Designing a minibinder against a Roseobacteraceae response regulator

How can a small protein grip a surface that is partly oily and partly polar? This site, on a response regulator from Roseobacteraceae, is mostly helical and places leucines and a tryptophan beside serines, threonines and charged residues. A binder must cover the nonpolar groups without leaving buried polar ones unpaired. Every structure and outcome here is computed, and no binding has been measured.

Target sequence, possibly a single domain: MQITSSYDLNRVFRVLVVDDNAEFRTVLTKQLEKMGGCVESAGEASSFLSKFTTSIFDYDFCIIDLQLPDLYGDKIISWLRESEDYKVCSMPILIITGFPTELAADIRLDGLTTALLSKPYEYSDLKEKVSRLLKGHKRIH

Starting binder, 67 residues: SVLEVYKRKSEKYLRKFEEDSGDSRLTRFFSNVLVSIFEQLVQGKSPEEVIELLDSKFSIVFKILKR

The binder meets the site with its second and third helices. Each variant carries mutations in the binder and is compared with the baseline, the best design so far, which at first is the starting sequence.

1. The variant p.Phe29Ser + p.Arg67His underperforms badly in silico. In the baseline, Phe29 of helix 2 spreads across target Ala45, Ser46, Leu49, Asp70, Leu71 and Trp79, while the terminal Arg67 rests on target Glu82. The variant cannot be placed reliably. Losing the large ring is the likelier cause, although the mutations are not tested separately.

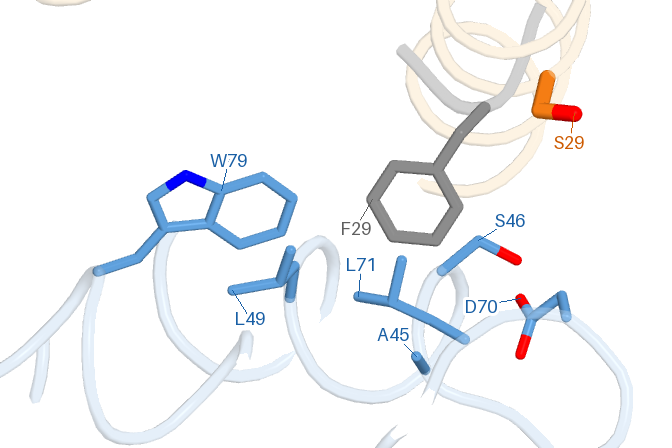
The p.Phe29Ser variant laid onto the earlier pose near target Leu49, Leu71 and Trp79, with the old side chain gray, the new one orange and target residues blue. Dashes in these pictures mark polar contacts in a single prediction; a bond that most other predictions lack is treated as absent in the text.

2. With p.Lys57Tyr, the modelled interface deteriorates sharply. Lys57, in helix 3, lies against target Thr54 and hydrogen-bonds to its backbone. With tyrosine there, no dependable pose emerges. A rigid ring probably cannot reproduce the reach of lysine's flexible, amine-tipped chain.

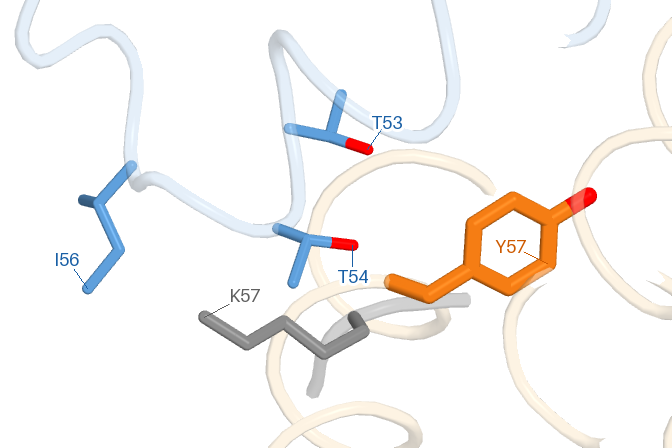
The p.Lys57Tyr variant laid onto the earlier pose, with target Thr53, Thr54 and Ile56.

3. The pair p.Gln40Asn + p.Val61Leu comes out ahead in the prediction. The shorter amide at position 40 in helix 2 keeps the hydrogen bond to target Ser50 but leaves target Lys51. In helix 3, Leu61 only grazes target Leu49 and Thr53, whereas valine packed on Thr53. Elsewhere, binder Ile37 gains target Thr53 and binder Ile64 gains target Phe52, suggesting better seating of the helices. Both mutations enter the baseline, with neither individually credited.

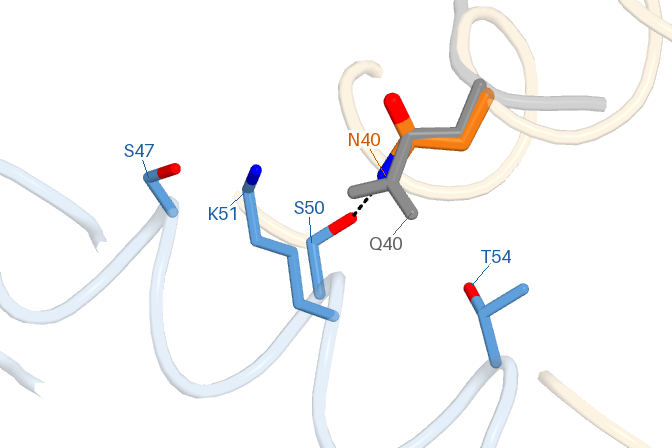
The p.Gln40Asn mutation, with target Ser47, Ser50, Lys51 and Thr54.

4. Next, p.Ile37Val falls far behind in the prediction. Valine keeps this helix 2 position's packing and backbone hydrogen bond with target Ser50, but no longer reaches target Thr53. Binder Ile64 also loses target Phe52. Isoleucine's extra carbon apparently helps hold the packing together beyond its immediate neighbours.

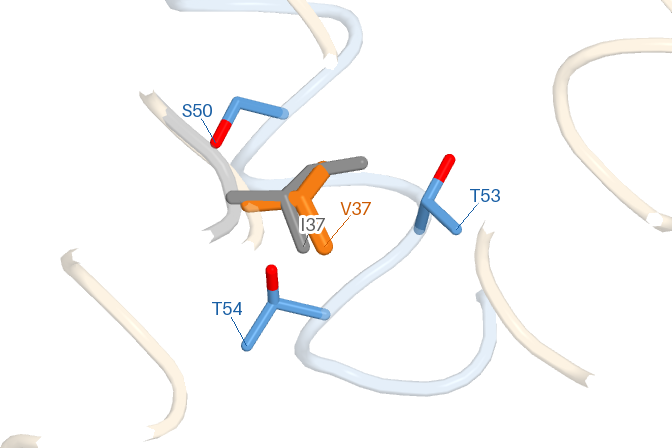
The p.Ile37Val mutation, with target Ser50, Thr53 and Thr54.

5. Combining p.Phe29Leu + p.Arg67Asn gives a variant that underperforms in silico. Leu29 still touches target Ser46, Asp70, Leu71 and Trp79, but loses Ala45 and Leu49. Asn67 brushes target Lys75, Trp79 and Glu82, where arginine had no stable partner in this baseline. Leucine plausibly supplies the right chemistry with too little surface.

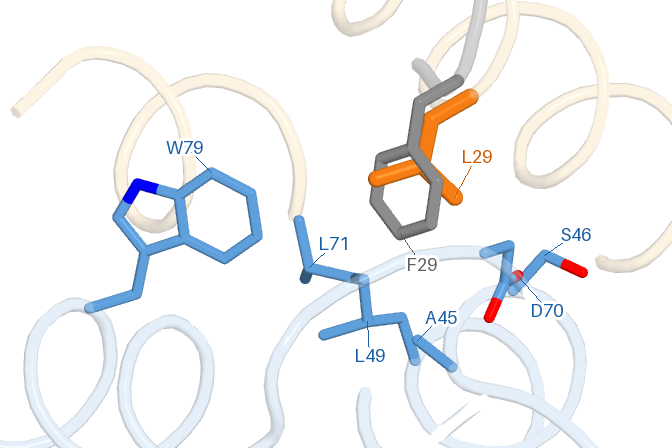
The p.Phe29Leu mutation, with target Ala45, Ser46, Leu49, Asp70, Leu71 and Trp79.

6. For p.Phe29Tyr + p.Ile60Val, the modelled interface deteriorates severely. No trustworthy pose remains to compare with Phe29's broad contact or the packing of Ile60, in helix 3, on target Thr53. Tyrosine's hydroxyl may be hard to accommodate near the target's leucines, or valine may be too short at position 60.

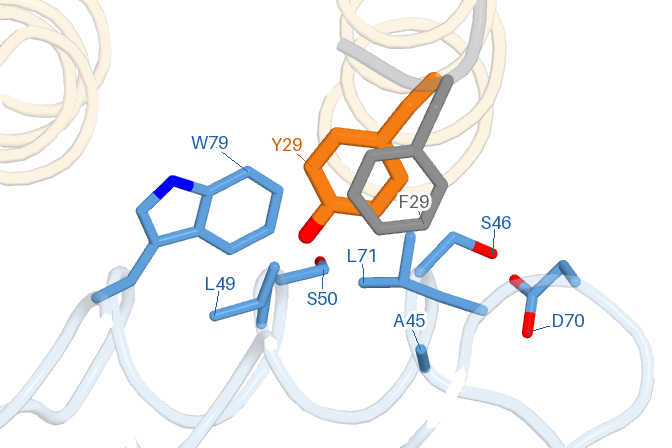
The p.Phe29Tyr variant laid onto the earlier pose, with target Leu49, Asp70, Leu71 and Trp79.

7. The variant p.Leu61Phe + p.Leu65Met comes out well behind in the prediction. Phe61 merely skims target Thr53. Nearby in helix 3, Leu65 packed on target Leu49 and Trp79 and made a backbone hydrogen bond to Trp79, but Met65 finds no steady partner. Binder Phe30 gains target Trp79 and binder Ile37 and Asn40 gain target Thr54, yet binder Lys57 loses its hydrogen bond and Ile60 its packing. The bulky ring may displace helix 3.

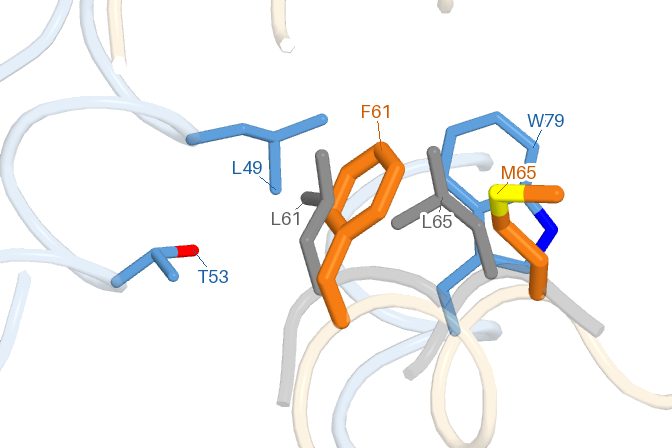
The p.Leu65Met and p.Leu61Phe mutations, with target Leu49, Thr53 and Trp79.

8. Together, p.Phe29Met + p.Ile64Ala underperform by a wide margin in silico. Baseline Ile64, in helix 3, packs on target Phe52, Trp79 and Val88, so this variant trims nonpolar bulk from both helices around the tryptophan. It yields no reliable pose, perhaps because neither replacement fills the vacated space.

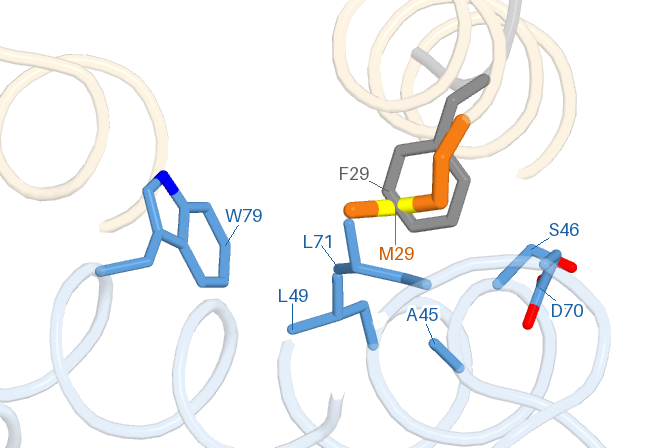
The p.Phe29Met mutation, with target Ala45, Leu49, Leu71 and Trp79.

9. On its own, p.Ile60Phe makes the modelled interface deteriorate greatly. The side chain leaves target Thr53 for Leu49, Leu80 and Val88, and the pose shifts. Binder Lys63 gains a salt bridge to target Glu84, but binder Ser36 and Lys57 lose backbone-mediated hydrogen bonds with target Ser50 and Thr54, respectively. The ring seems to find nonpolar partners at the expense of the overall fit.

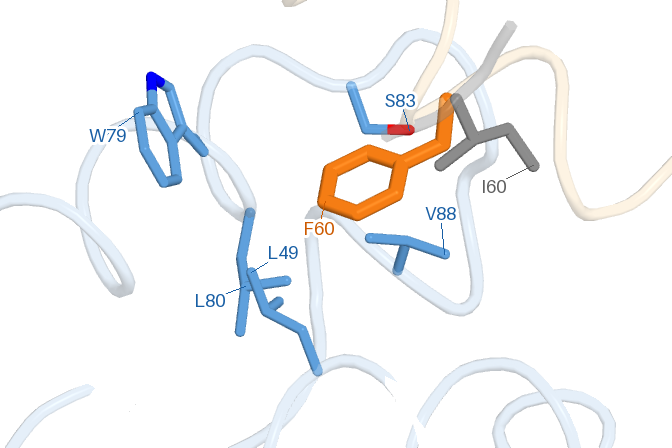
The p.Ile60Phe mutation, with the old binder laid onto the new pose beside target Leu49, Leu80 and Val88.

10. The combination p.Lys57Val + p.Ile60Val + p.Leu61Asn + p.Ile64Val trails far behind in the prediction. These helix 3 positions faced target Thr53 and Thr54 and the nonpolar patch around Trp79, and the variant has no credible placement. Shorter side chains, the missing amine and replacements that generally favor helices less could all contribute.

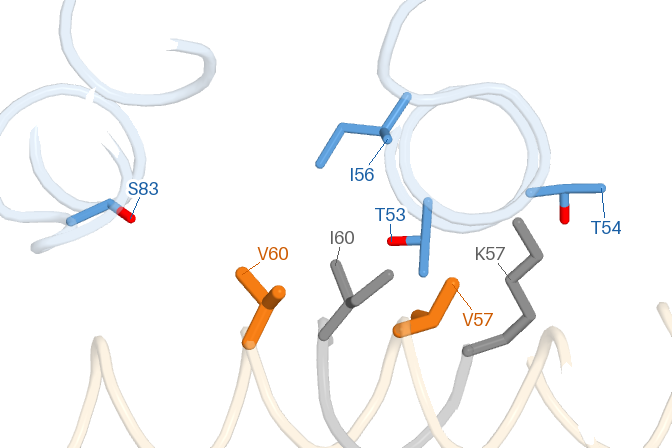
The p.Lys57Val and p.Ile60Val mutations laid onto the earlier pose, with target Thr53, Thr54, Ile56 and Ser83.

11. With p.Leu41Met + p.Lys57Ala, the design underperforms heavily in silico. Met41, in helix 2, packs on target Thr54, which leucine only brushed. Ala57 still touches target Thr53 and Thr54 but loses the hydrogen bond, and binder Ile37 trades target Thr53 for Thr54. As with tyrosine at position 57, the result suggests that nonpolar packing does not substitute for lysine's amine.

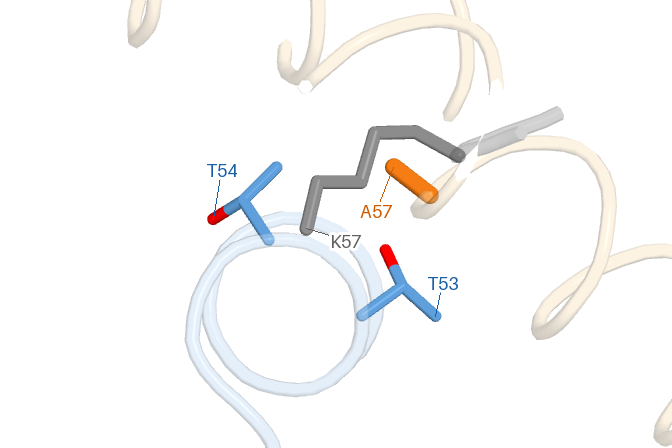
The p.Lys57Ala mutation, with target Thr53 and Thr54.

12. Under p.Leu26Tyr + p.Phe29Ile + p.Asn40Gln + p.Lys57Ile, the modelled interface deteriorates drastically. Leu26, in helix 2, and Phe29 both covered target Trp79, while Asn40 and Lys57 hydrogen-bonded to target Ser50 and Thr54. Both ends of the interface change at once, and no convincing pose survives to show which mutation matters most.

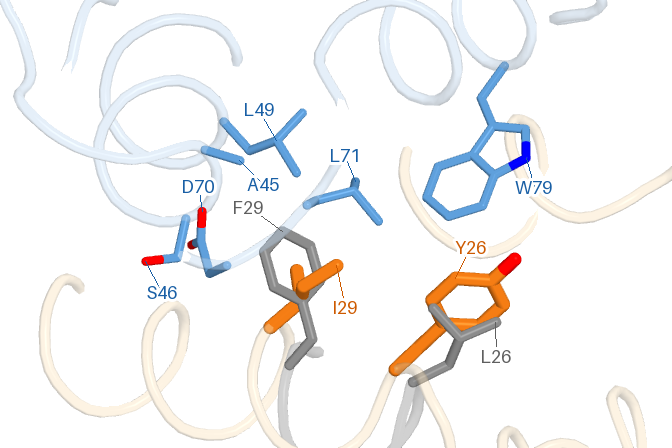
The p.Phe29Ile and p.Leu26Tyr mutations, with target Leu49, Leu71 and Trp79.

13. The single mutation p.Val33Gly comes out far behind in the prediction. Val33 sits one turn from Phe29 and packs on target Ser46, Leu49 and Ser50. Without its side chain, the binder cannot be positioned with confidence. Glycine probably leaves a cavity in the middle of the interface and may also loosen helix 2.

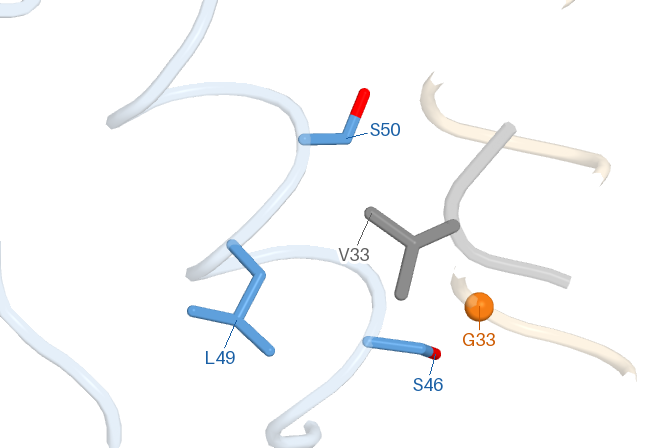
The p.Val33Gly mutation, with target Ser46, Leu49 and Ser50.

14. The variant p.Leu3Tyr + p.Asn32Lys + p.Ile64Leu + p.Leu65Met outperforms the baseline in silico. Position 3, in helix 1, has no steady target contact before or after. In helix 2, Asn32 hardly reached target Ser46, whereas Lys32 packs on it and forms salt bridges with target Glu44 and Asp70. Leu64 keeps target Trp79 and exchanges Phe52 and Val88 for Leu80, while Met65 retains only its packing on Trp79. Charge pairing is an attractive explanation, though it is not isolated. All four mutations are carried forward.

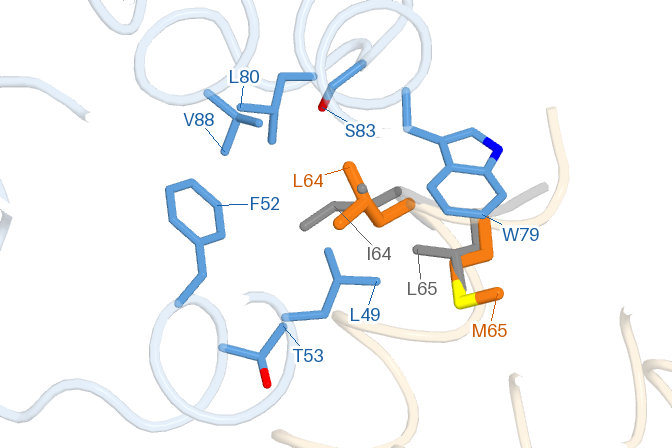
The p.Ile64Leu and p.Leu65Met mutations, with target Phe52, Trp79, Leu80 and Val88.

15. With p.Ile37His + p.Asn40Asp, the modelled interface deteriorates steeply. Ile37 lay on target Ser50 and Thr54, but histidine touches Lys51 instead. Asp40 loses the hydrogen bond to target Ser50 and finds no lasting partner. Despite some new contacts, binder Lys32 also loses its salt bridge to target Asp70. A polar ring and a carboxylate, which is costly to strip of water, probably suit this surface poorly.

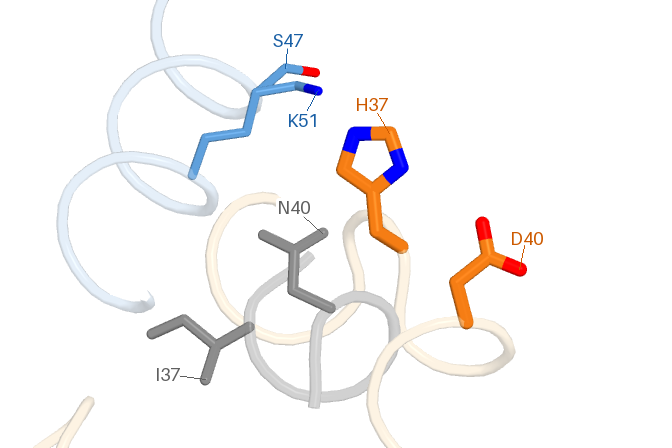
The p.Ile37His and p.Asn40Asp mutations, with the old binder laid onto the new pose beside target Ser47 and Lys51.

16. For p.Ser36Gly, the modelled interface improves. Ser36, in helix 2, hydrogen-bonded to target Ser50, which glycine scarcely touches. The backbone hydrogen bond to that serine moves from binder Ile37 to Val33, Ile37 regains target Thr53, and binder Asn40 packs on target Thr54. Binder Lys32 loses target Asp70, and binder Leu61 loses target Thr53. Removing the side chain may let the helix settle more comfortably, outweighing the lost contacts. This variant becomes the baseline.

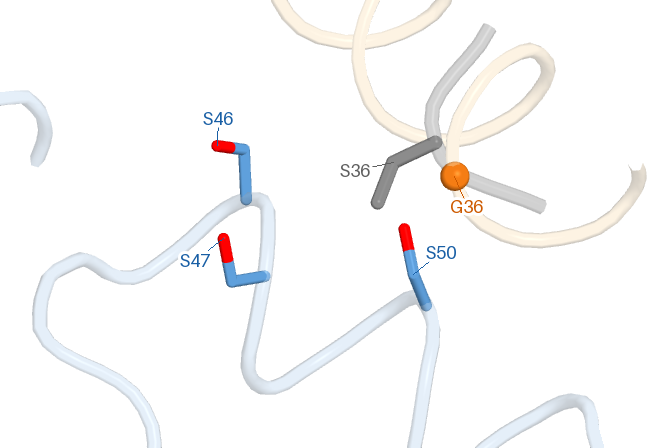
The p.Ser36Gly mutation, with target Ser46, Ser47 and Ser50.

17. The pair p.Ile60Val + p.Leu64Lys comes out behind in the prediction. Val60 leaves target Thr53 and only brushes Ile56, Ser83, Asp85 and Val88. Lys64 hydrogen-bonds to the backbone of target Trp79 and packs on Trp79, Glu82 and Ser83, but gives up Leu80. Binder Leu26 and Phe29 both lose target Trp79, and binder Val33 loses its packing on target Ser50. The new polar contacts apparently fail to repay the lost packing.

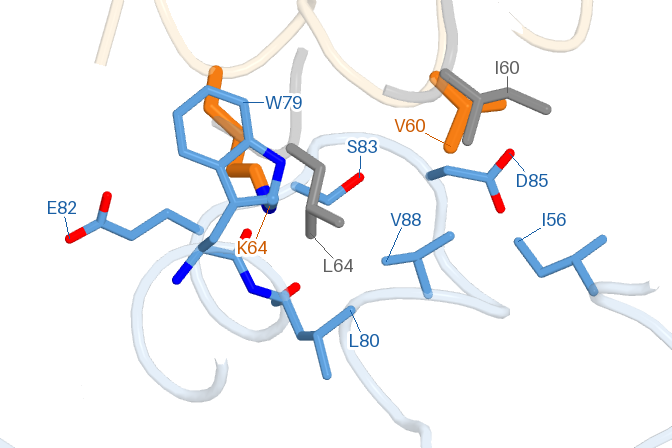
The p.Leu64Lys and p.Ile60Val mutations, with the old binder laid onto the new pose beside target Trp79, Leu80, Glu82 and Ser83.

The best design overall is variant 16, which carries p.Leu3Tyr + p.Asn32Lys + p.Ser36Gly + p.Gln40Asn + p.Val61Leu + p.Ile64Leu + p.Leu65Met. It far outperforms the starting binder in silico, and its interface is predicted with confidence.

Final binder sequence: SVYEVYKRKSEKYLRKFEEDSGDSRLTRFFSKVLVGIFENLVQGKSPEEVIELLDSKFSILFKLMKR

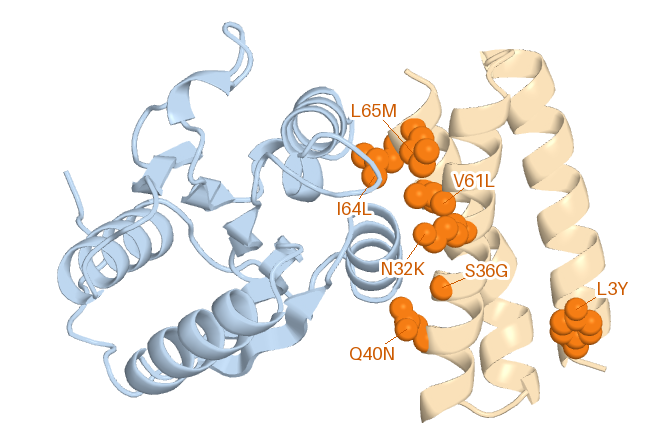
The whole final complex, with the target pale blue, the binder pale orange and side chains that differ from the start as orange spheres.

The predictions favor a binder that surrounds target Trp79 with nonpolar side chains, here Leu26, Phe29, Leu64 and Met65. Phenylalanine at position 29 also spans target Leu49 and Leu71, and every replacement fares worse, though always alongside other mutations. Across target Ser50 and Thr53, the models prefer closely sized aliphatic side chains in binder Val33, Ile37 and Ile60, with glycine rather than serine at position 36.

At the edges, the predictions favor binder Lys57 hydrogen-bonding to the backbone of target Thr54. Binder Lys32, paired with target Glu44, and a neutral Asn40 also belong to the preferred design, although each arrives with other changes. The clearest things to avoid are shrinking positions 33 or 37 and placing an aromatic ring at 57 or 60. Combined mutations also argue against a ring at 61, a charge at 40 or 64, and a smaller side chain at 60 or 64.